Side-chain swaps in a minibinder against a Pectobacterium CdiI domain protein

The binder covers a mostly helical surface of its target, a CdiI immunity protein domain-containing protein from Pectobacterium. Aromatic and aliphatic side chains form a patch there, bordered by charged residues and loops. The 66-residue minibinder meets it with helix 2, helix 3 and the loop between them.

Target sequence: MSMIDIGKEICVYLTFSSINNEVVEIENFIKIIVDESENIGVRKSAIDNLLSRCHPKWLGDYYIEGVTYQEWTNLISRFYCSLNKFKTKLKD

Starting design: SRERRLVRNVSERFGLPEPVAERLVRSFLRVADSDLLEVPRAVMKKALRSKFGDLADDLVDFLMAQ

Co-folded model of the target and the binder:
């Protein structure tokens, strides 16, 4: 699954758990990350921001309806890995 | 109007209290109106299944048909 697909799934779960401010922020950073016309340093900083959110005391600390804690943390871990893969593909 | 119509329809069709239907409809519309999100039917059904059980599939199918 792509970084975008995993981010979409995270945002659906957050939305149905009423954590809407987090959704707005994640969506905004993903839009920056995928914008090929955006400055590469800005795109990398947006990736770093989302990487910092993939933490047990940030995204991992939300209560998410519809999934177990293990399912939720696995999804976050997959997002973390996909963000790192995307970051390594960005050229200097 | 569209939101109020959907809230009324969901409440009446599925026998849900209006505050419950309102919260569901608002969350659905936020997902449906997102530029970034394609509305993945299966993910939405999974997200709603713990709260609505067997109704989740029918709720998602109904809302997406609107």
């Amino acid at each position: 699954m792509s970084m975008i697909d995993i981010g979409k799934e995270i945002c659906v779960y957050l939305t149905f758990s009423s954590i809407n401010n987090e959704v707005v922020e994640i969506e905004n950073f993903i839009k920056i990350i995928v914008d090929e016309s955006e400055n590469i340093g800005v795109r990398k900083s947006a990736i770093d921001n989302l990487l910092s959110r993939c933490h047990p005391k940030w995204l991992g600390d939300y209560y998410i309806e519809g999934v177990t804690y293990q399912e939720w943390t696995n999804l976050i871990s997959r997002f973390y890995c996909s963000l790192n893969k995307f970051k390594t593909k960005l050229k200097d | 109007s569209r939101e109020r119509r959907l809230v009324r329809n969901v409440s009446e069709r599925f026998g849900l209290p209006e505050p419950v239907a309102e919260r569901l409809v608002r969350s659905f519309l936020r997902v449906a109106d997102s530029d970034l999100l394609e509305v993945p039917r299966a993910v939405m059904k999974k997200a709603l299944r713990s709260k609505f059980g067997d109704l989740a599939d029918d709720l998602v199918d109904f809302l997406m048909a609107q």

Every structure and effect here is computed, with each verdict resting on the score of a predicted interface rather than on an experiment. Each trial makes one or more swaps in the baseline, the best design so far, and is compared with it.

Trial 1. M44F replaces a helix 3 methionine that rests against target F16. The swap is predicted to impair binding. The binder can no longer be placed with confidence, so there are no new contacts to read. A rigid ring may fit poorly where a flexible chain can adapt.

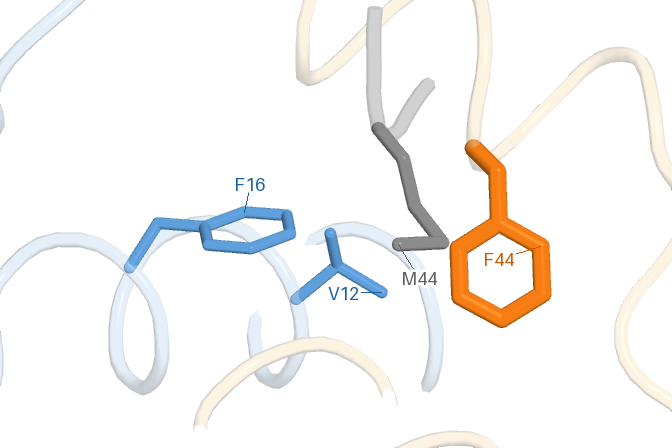
M44F beside target V12 and F16, with the old side chain in gray, the new one in orange and target residues in blue. Each close-up shows one of several predicted models, with close polar atoms joined by dashes; the discussion ignores those that don't recur across predictions.

Trial 2. L48A shortens another helix 3 residue that touches target F16. The variant is a poorer predicted binder, and its position on the target is uncertain. In this sequence, losing the leucine's bulk may loosen the packing around the target's ring.

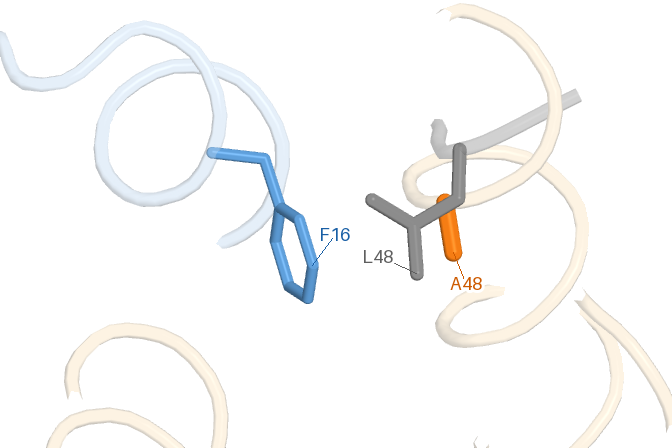
L48A shown with target F16.

Trial 3. S27K lengthens a helix 2 serine lying against target F16. Predicted affinity is about the same, and the baseline stays. The lysine keeps that contact and hydrogen-bonds to the target's F16 backbone and S18, while binder R30 loses its hydrogen bond to target N20. The gains and the loss may cancel.

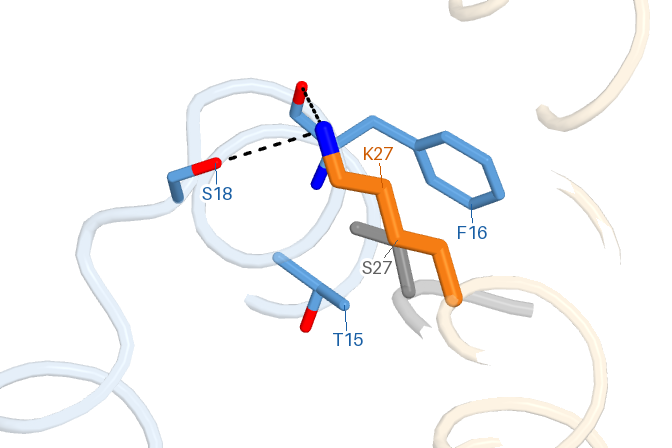
S27K beside target T15, F16 and S18.

Trial 4. V43N+L48V alters two helix 3 residues: V43 sits among target E9, V12 and Y13, and L48 meets target F16. The pair is inferior by the score and yields no reliable complex. Both swaps reduce hydrophobic surface, a plausible cost, but their shares cannot be separated.

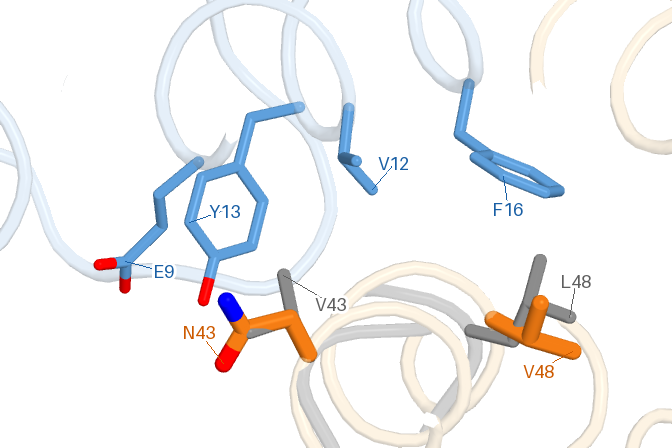
V43N+L48V with target E9, V12, Y13 and F16.

Trial 5. K46R changes a helix 3 lysine that leans on target Y13 and forms a salt bridge with target E71. The score is essentially level, so the swap is not kept. Arginine pairs with target E9 instead and hydrogen-bonds to Y13. Elsewhere, binder V39 reaches target K8, and binder R30 loses its hydrogen bond to target N20. This looks like an even exchange of partners.

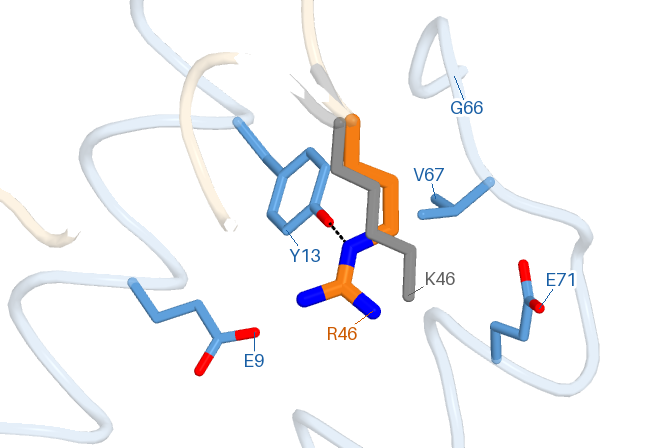
K46R among target E9, Y13, G66, V67 and E71.

Trial 6. S27K+R30Y+L48A changes two binder residues touching target F16, along with helix 2 R30, which lies along target T15 and N20 and hydrogen-bonds to the latter. The variant is expected to be a weaker binder. No dependable placement emerges. Losing the arginine's polar reach could matter, but L48A alone is already unfavorable on this baseline.

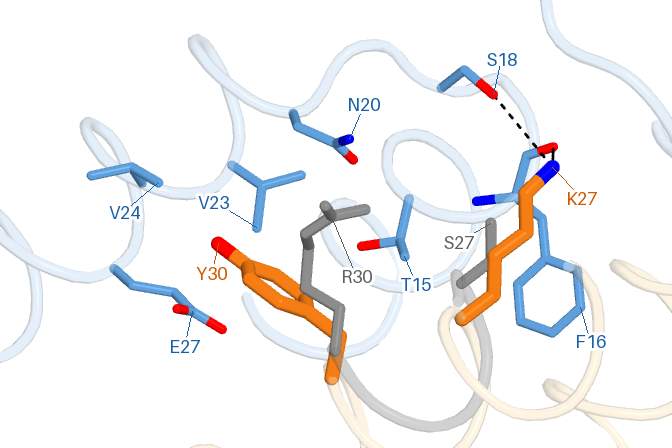
The R30Y and S27K swaps near target T15, F16, S18 and N20.

Trial 7. P40M+M44F replaces a binder loop proline that only grazes target V12, and the methionine beside target F16. Predicted affinity is lower, and the binding arrangement is unresolved. The result resembles M44F alone, so P40M offers no rescue, and its own effect remains unknown.

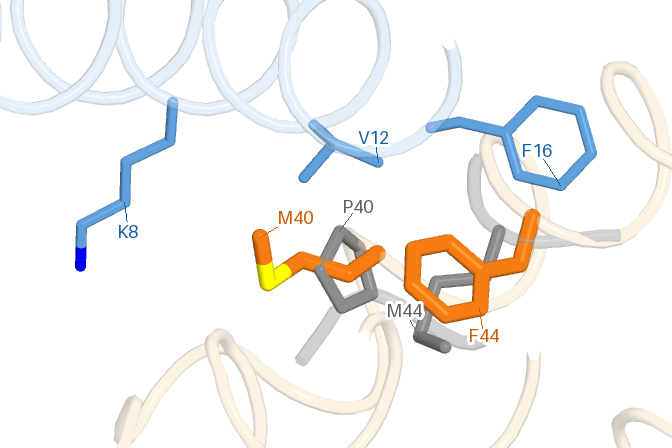
P40M+M44F with target K8, V12 and F16.

Trial 8. V31E puts an acid in place of a helix 2 valine nestled against target T15 and F16. This is predicted to impair binding. The model settles on no trustworthy complex. A likely reason is the cost of stripping water from a carboxylate to seat it on a largely nonpolar patch.

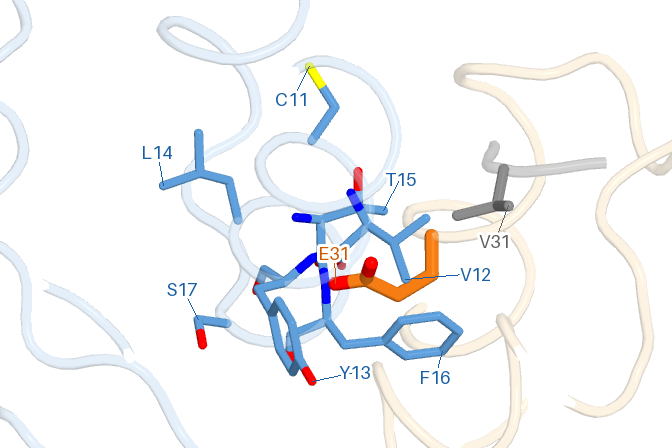
V31E laid onto the earlier design's pose, beside target residues C11 through S17.

Trial 9. S27K+R41V+L48A combines two swaps next to target F16 with one at helix 3 R41, which has no lasting target contact. Predicted affinity is far higher, and all three enter the baseline. Binder K27 lies across target T15 and F16 and hydrogen-bonds to the F16 backbone. Binder A48 still touches that ring, while V41 makes no regular contact. Binder V31 leaves target F16, and binder S50 trades its hydrogen bond to the target G66 backbone for packing against E65.

These contacts do not explain so large a gain, given that S27K alone is neutral and L48A alone unfavorable. R41V might act through the binder's own structure, but it is not tested separately, so the credit belongs to the combination.

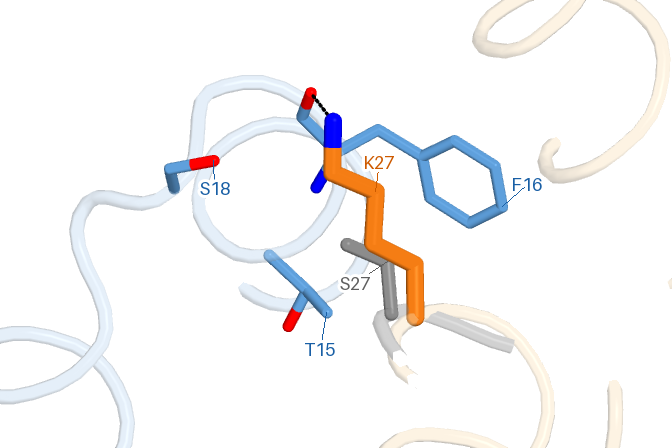
The S27K swap with target T15, F16 and S18.

Trial 10. R30K+A47D changes the binder arginine touching target T15 and a helix 3 alanine tucked against target Y13 and F16. The result is a far poorer predicted binder that cannot be docked reliably. Pressing an aspartate against two aromatic rings is probably costly, though R30K may contribute.

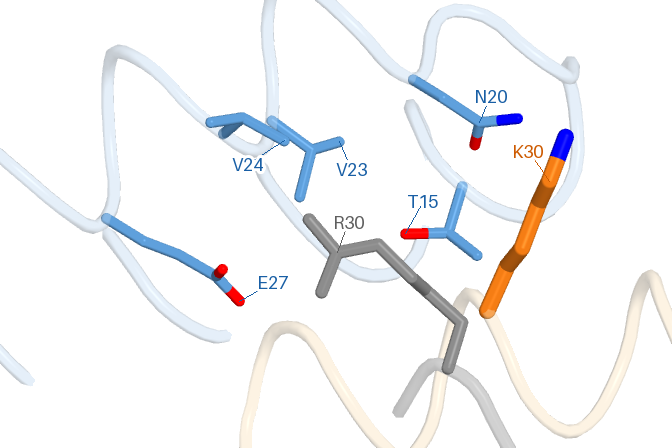
The R30K swap laid onto the earlier design's pose, near target T15, N20, V23, V24 and E27.

Trial 11. E38H+S50A replaces a binder loop glutamate that brushes target K8 and a helix 3 serine that touches and hydrogen-bonds to target E65. The pair is predicted to improve binding and is carried forward. Binder H38 remains marginal, and A50 keeps the packing without the hydrogen bond. Binder R30 gains a hydrogen bond to the target N20 backbone, while binder L36 leaves target E27 and I30. Alanine's preference for helices or the removal of a negative charge could help, but neither swap is isolated.

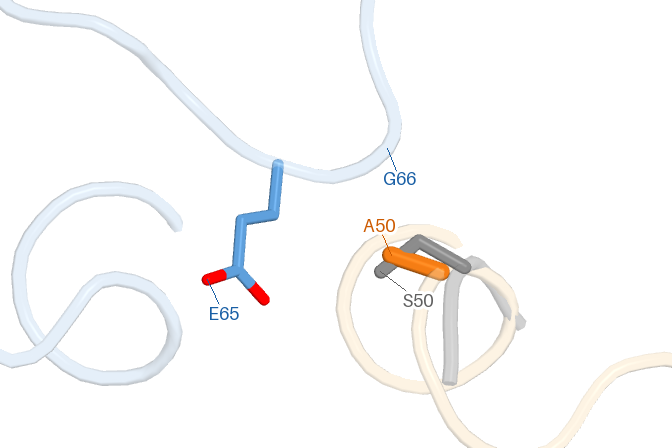
The S50A swap beside target E65 and G66.

Trial 12. L37A trims a binder loop leucine that now only skims target K8. The variant is far superior by the score and becomes the baseline. The alanine packs against target K8, and binder L36 regains target I30, although packing is lost between binder D35 and target K31 and between binder K46 and target Y13. The smaller side chain probably lets the loop settle more closely on the target.

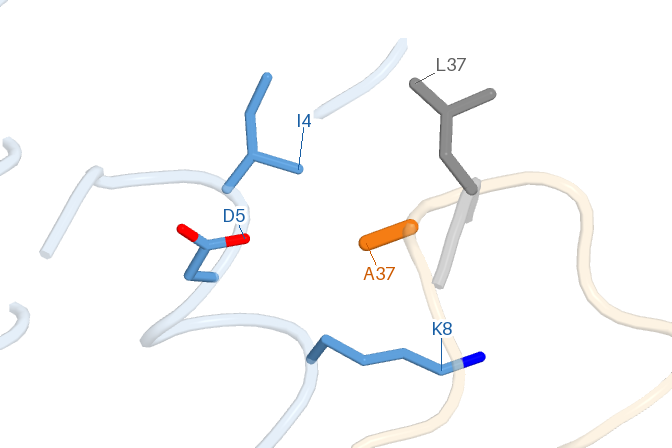
L37A with target I4, D5 and K8.

Trial 13. V31R+A37L restores the loop leucine in place of the alanine against target K8. It also replaces binder V31, which now touches target V12 and T15 and hydrogen-bonds through its backbone to K8. The design is expected to be a much weaker binder. The arginine contacts target C11, V12 and T15 and forms a salt bridge with target E27. However, target K8 loses its hydrogen bonds to binder positions 31 and 34 and its steady contact with 37, and the salt bridge from binder D35 to target K31 breaks. Undoing the previous trial could explain much of the drop, leaving the arginine's role unclear.

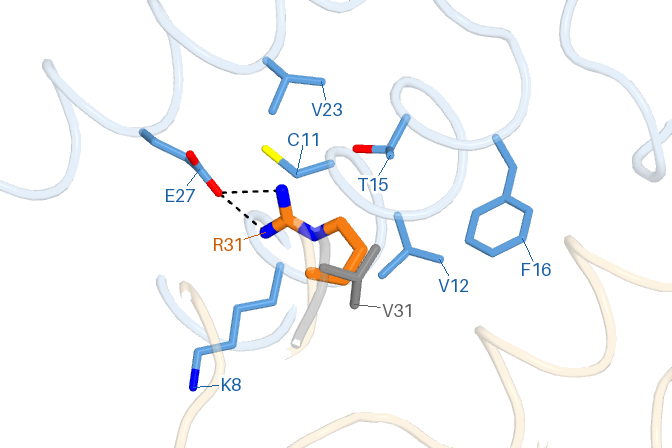
The V31R swap among target K8, C11, V12, T15 and E27.

Trial 14. V31L+L36W+M44Y enlarges three binder residues: V31 against target V12 and T15, loop residue L36 against target I4, K8 and I30, and M44 against target F16. Predicted affinity is far lower. The leucine adds packing with target K8 and F16, the tryptophan adds target E27, and the tyrosine shifts from target F16 to V12. Binder K27 exchanges its hydrogen bond to the target F16 backbone for others nearby, and binder R30 comes off target T15 and N20. The combined bulk may displace helix 2, though no single swap can be blamed.

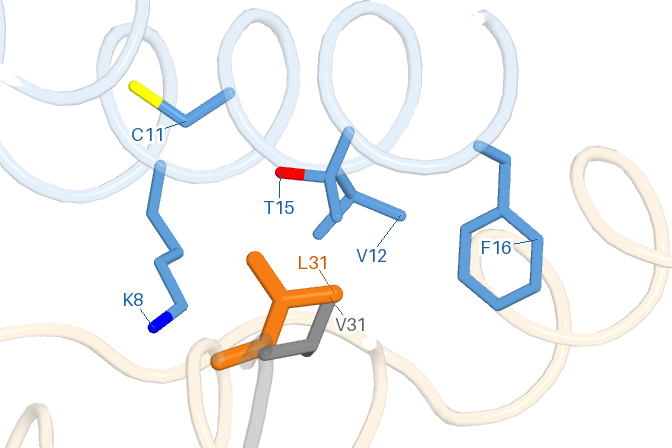
The V31L swap with target K8, C11, V12, T15 and F16.

Trial 15. A47P replaces the helix 3 alanine facing target Y13 and F16. It is predicted to impair binding severely, and no credible binding geometry remains. Proline lacks the backbone hydrogen that a helix needs, so it probably distorts helix 3 where it meets the two rings.

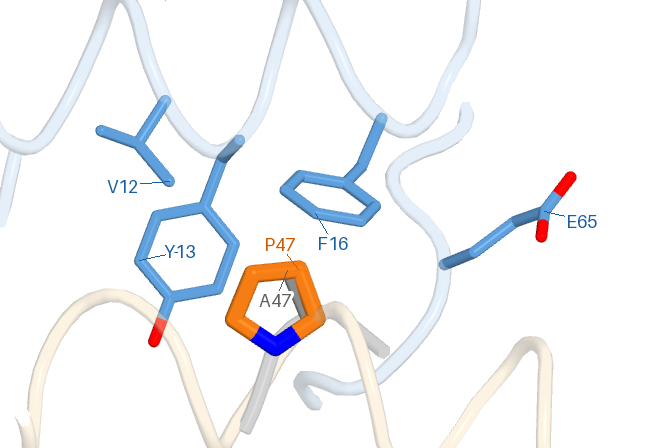
A47P beside target V12, Y13, F16 and E65.

Trial 16. K27W replaces the binder lysine that spans target T15 and F16 and hydrogen-bonds to the F16 backbone. The variant is far inferior by the score. Tryptophan covers target V12, T15 and F16 and bonds to the V12 backbone, while binder R23 picks up the target's F16 backbone and E65. Yet binder L24 and M44 both lose target F16, and binder R30 loses target N20. The broad ring seems to gain its contacts at its neighbors' expense.

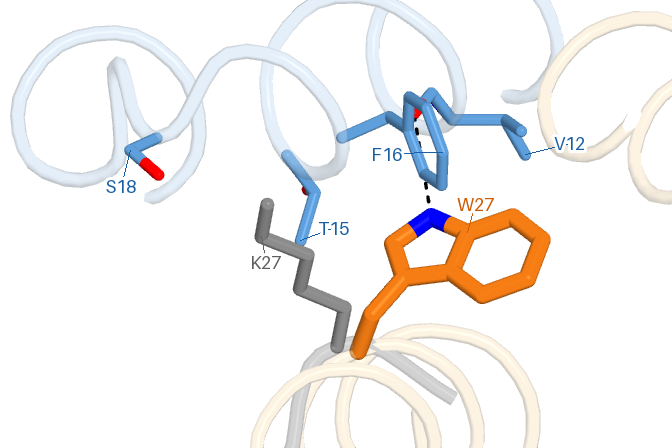
K27W with target V12, T15, F16 and S18.

Trial 17. K27R+A37L changes the same lysine over target T15 and F16, plus the loop alanine against target K8. This is a much poorer predicted binder, with a placement too uncertain to interpret. The return of leucine is the likelier cause in light of trial 12, and the arginine cannot be judged separately.

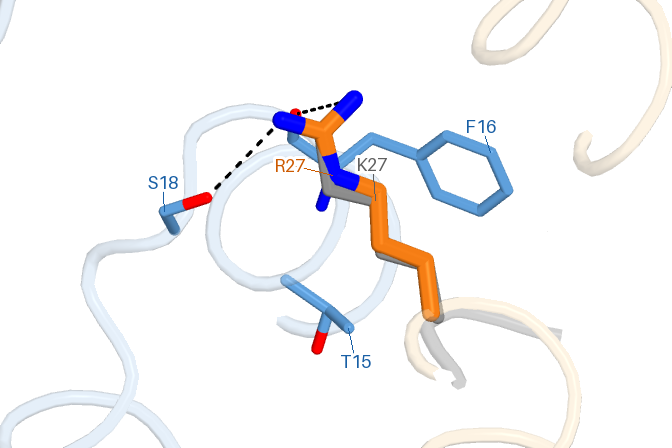
The K27R swap beside target T15, F16 and S18.

The best design overall is the baseline from trial 12, carrying S27K+L37A+E38H+R41V+L48A+S50A. It is expected to be a far stronger binder than the start, and its interface is predicted with confidence.

Final design: SRERRLVRNVSERFGLPEPVAERLVRKFLRVADSDLAHVPVAVMKKAARAKFGDLADDLVDFLMAQ

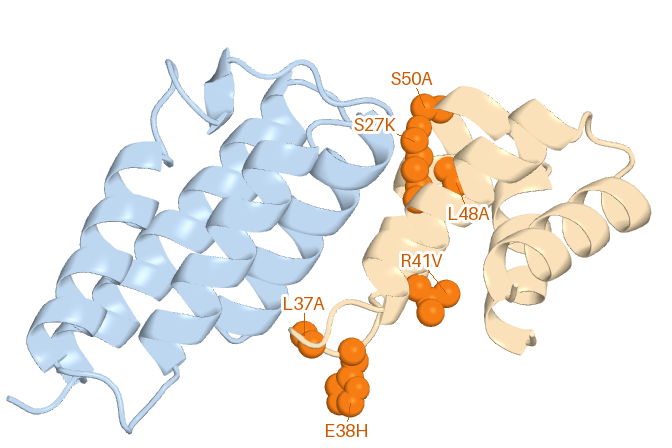
The whole final complex, with the target in pale blue, the binder in pale orange and the side chains that differ from the start as orange spheres.

The predictions favor a binder that surrounds target V12, Y13 and F16 with small or flexible, mostly nonpolar side chains. Binder L24, M44, A47 and A48 gather around target F16, binder V31 covers target V12 and T15, and binder V43 covers target E9, V12 and Y13. Long, slender side chains suit the edge of this patch, where binder K27 reaches the target F16 backbone and binder R30 lies along target T15 and N20. The binder's K27 and A48 appear in a gain only together with V41, so they are best treated as a set.

In the binder's loop, the clearest predicted preference is alanine over leucine at 37, against target K8, with hydrophobic L36 resting on target I4 and I30. Polar residues line the rim: binder S34 hydrogen-bonds to target K8 and E27, binder D35 pairs with target K31, and binder K46 pairs with target E71.

On the evidence of single swaps, the predictions argue against tryptophan at binder position 27, glutamate at 31, phenylalanine at 44 and proline at 47. Polar residues at 43 and 47, and added bulk at 31 and 36, are suspect only from combined swaps. Overall, the modelled interface favors a close fit over larger side chains that add contacts while disturbing existing ones.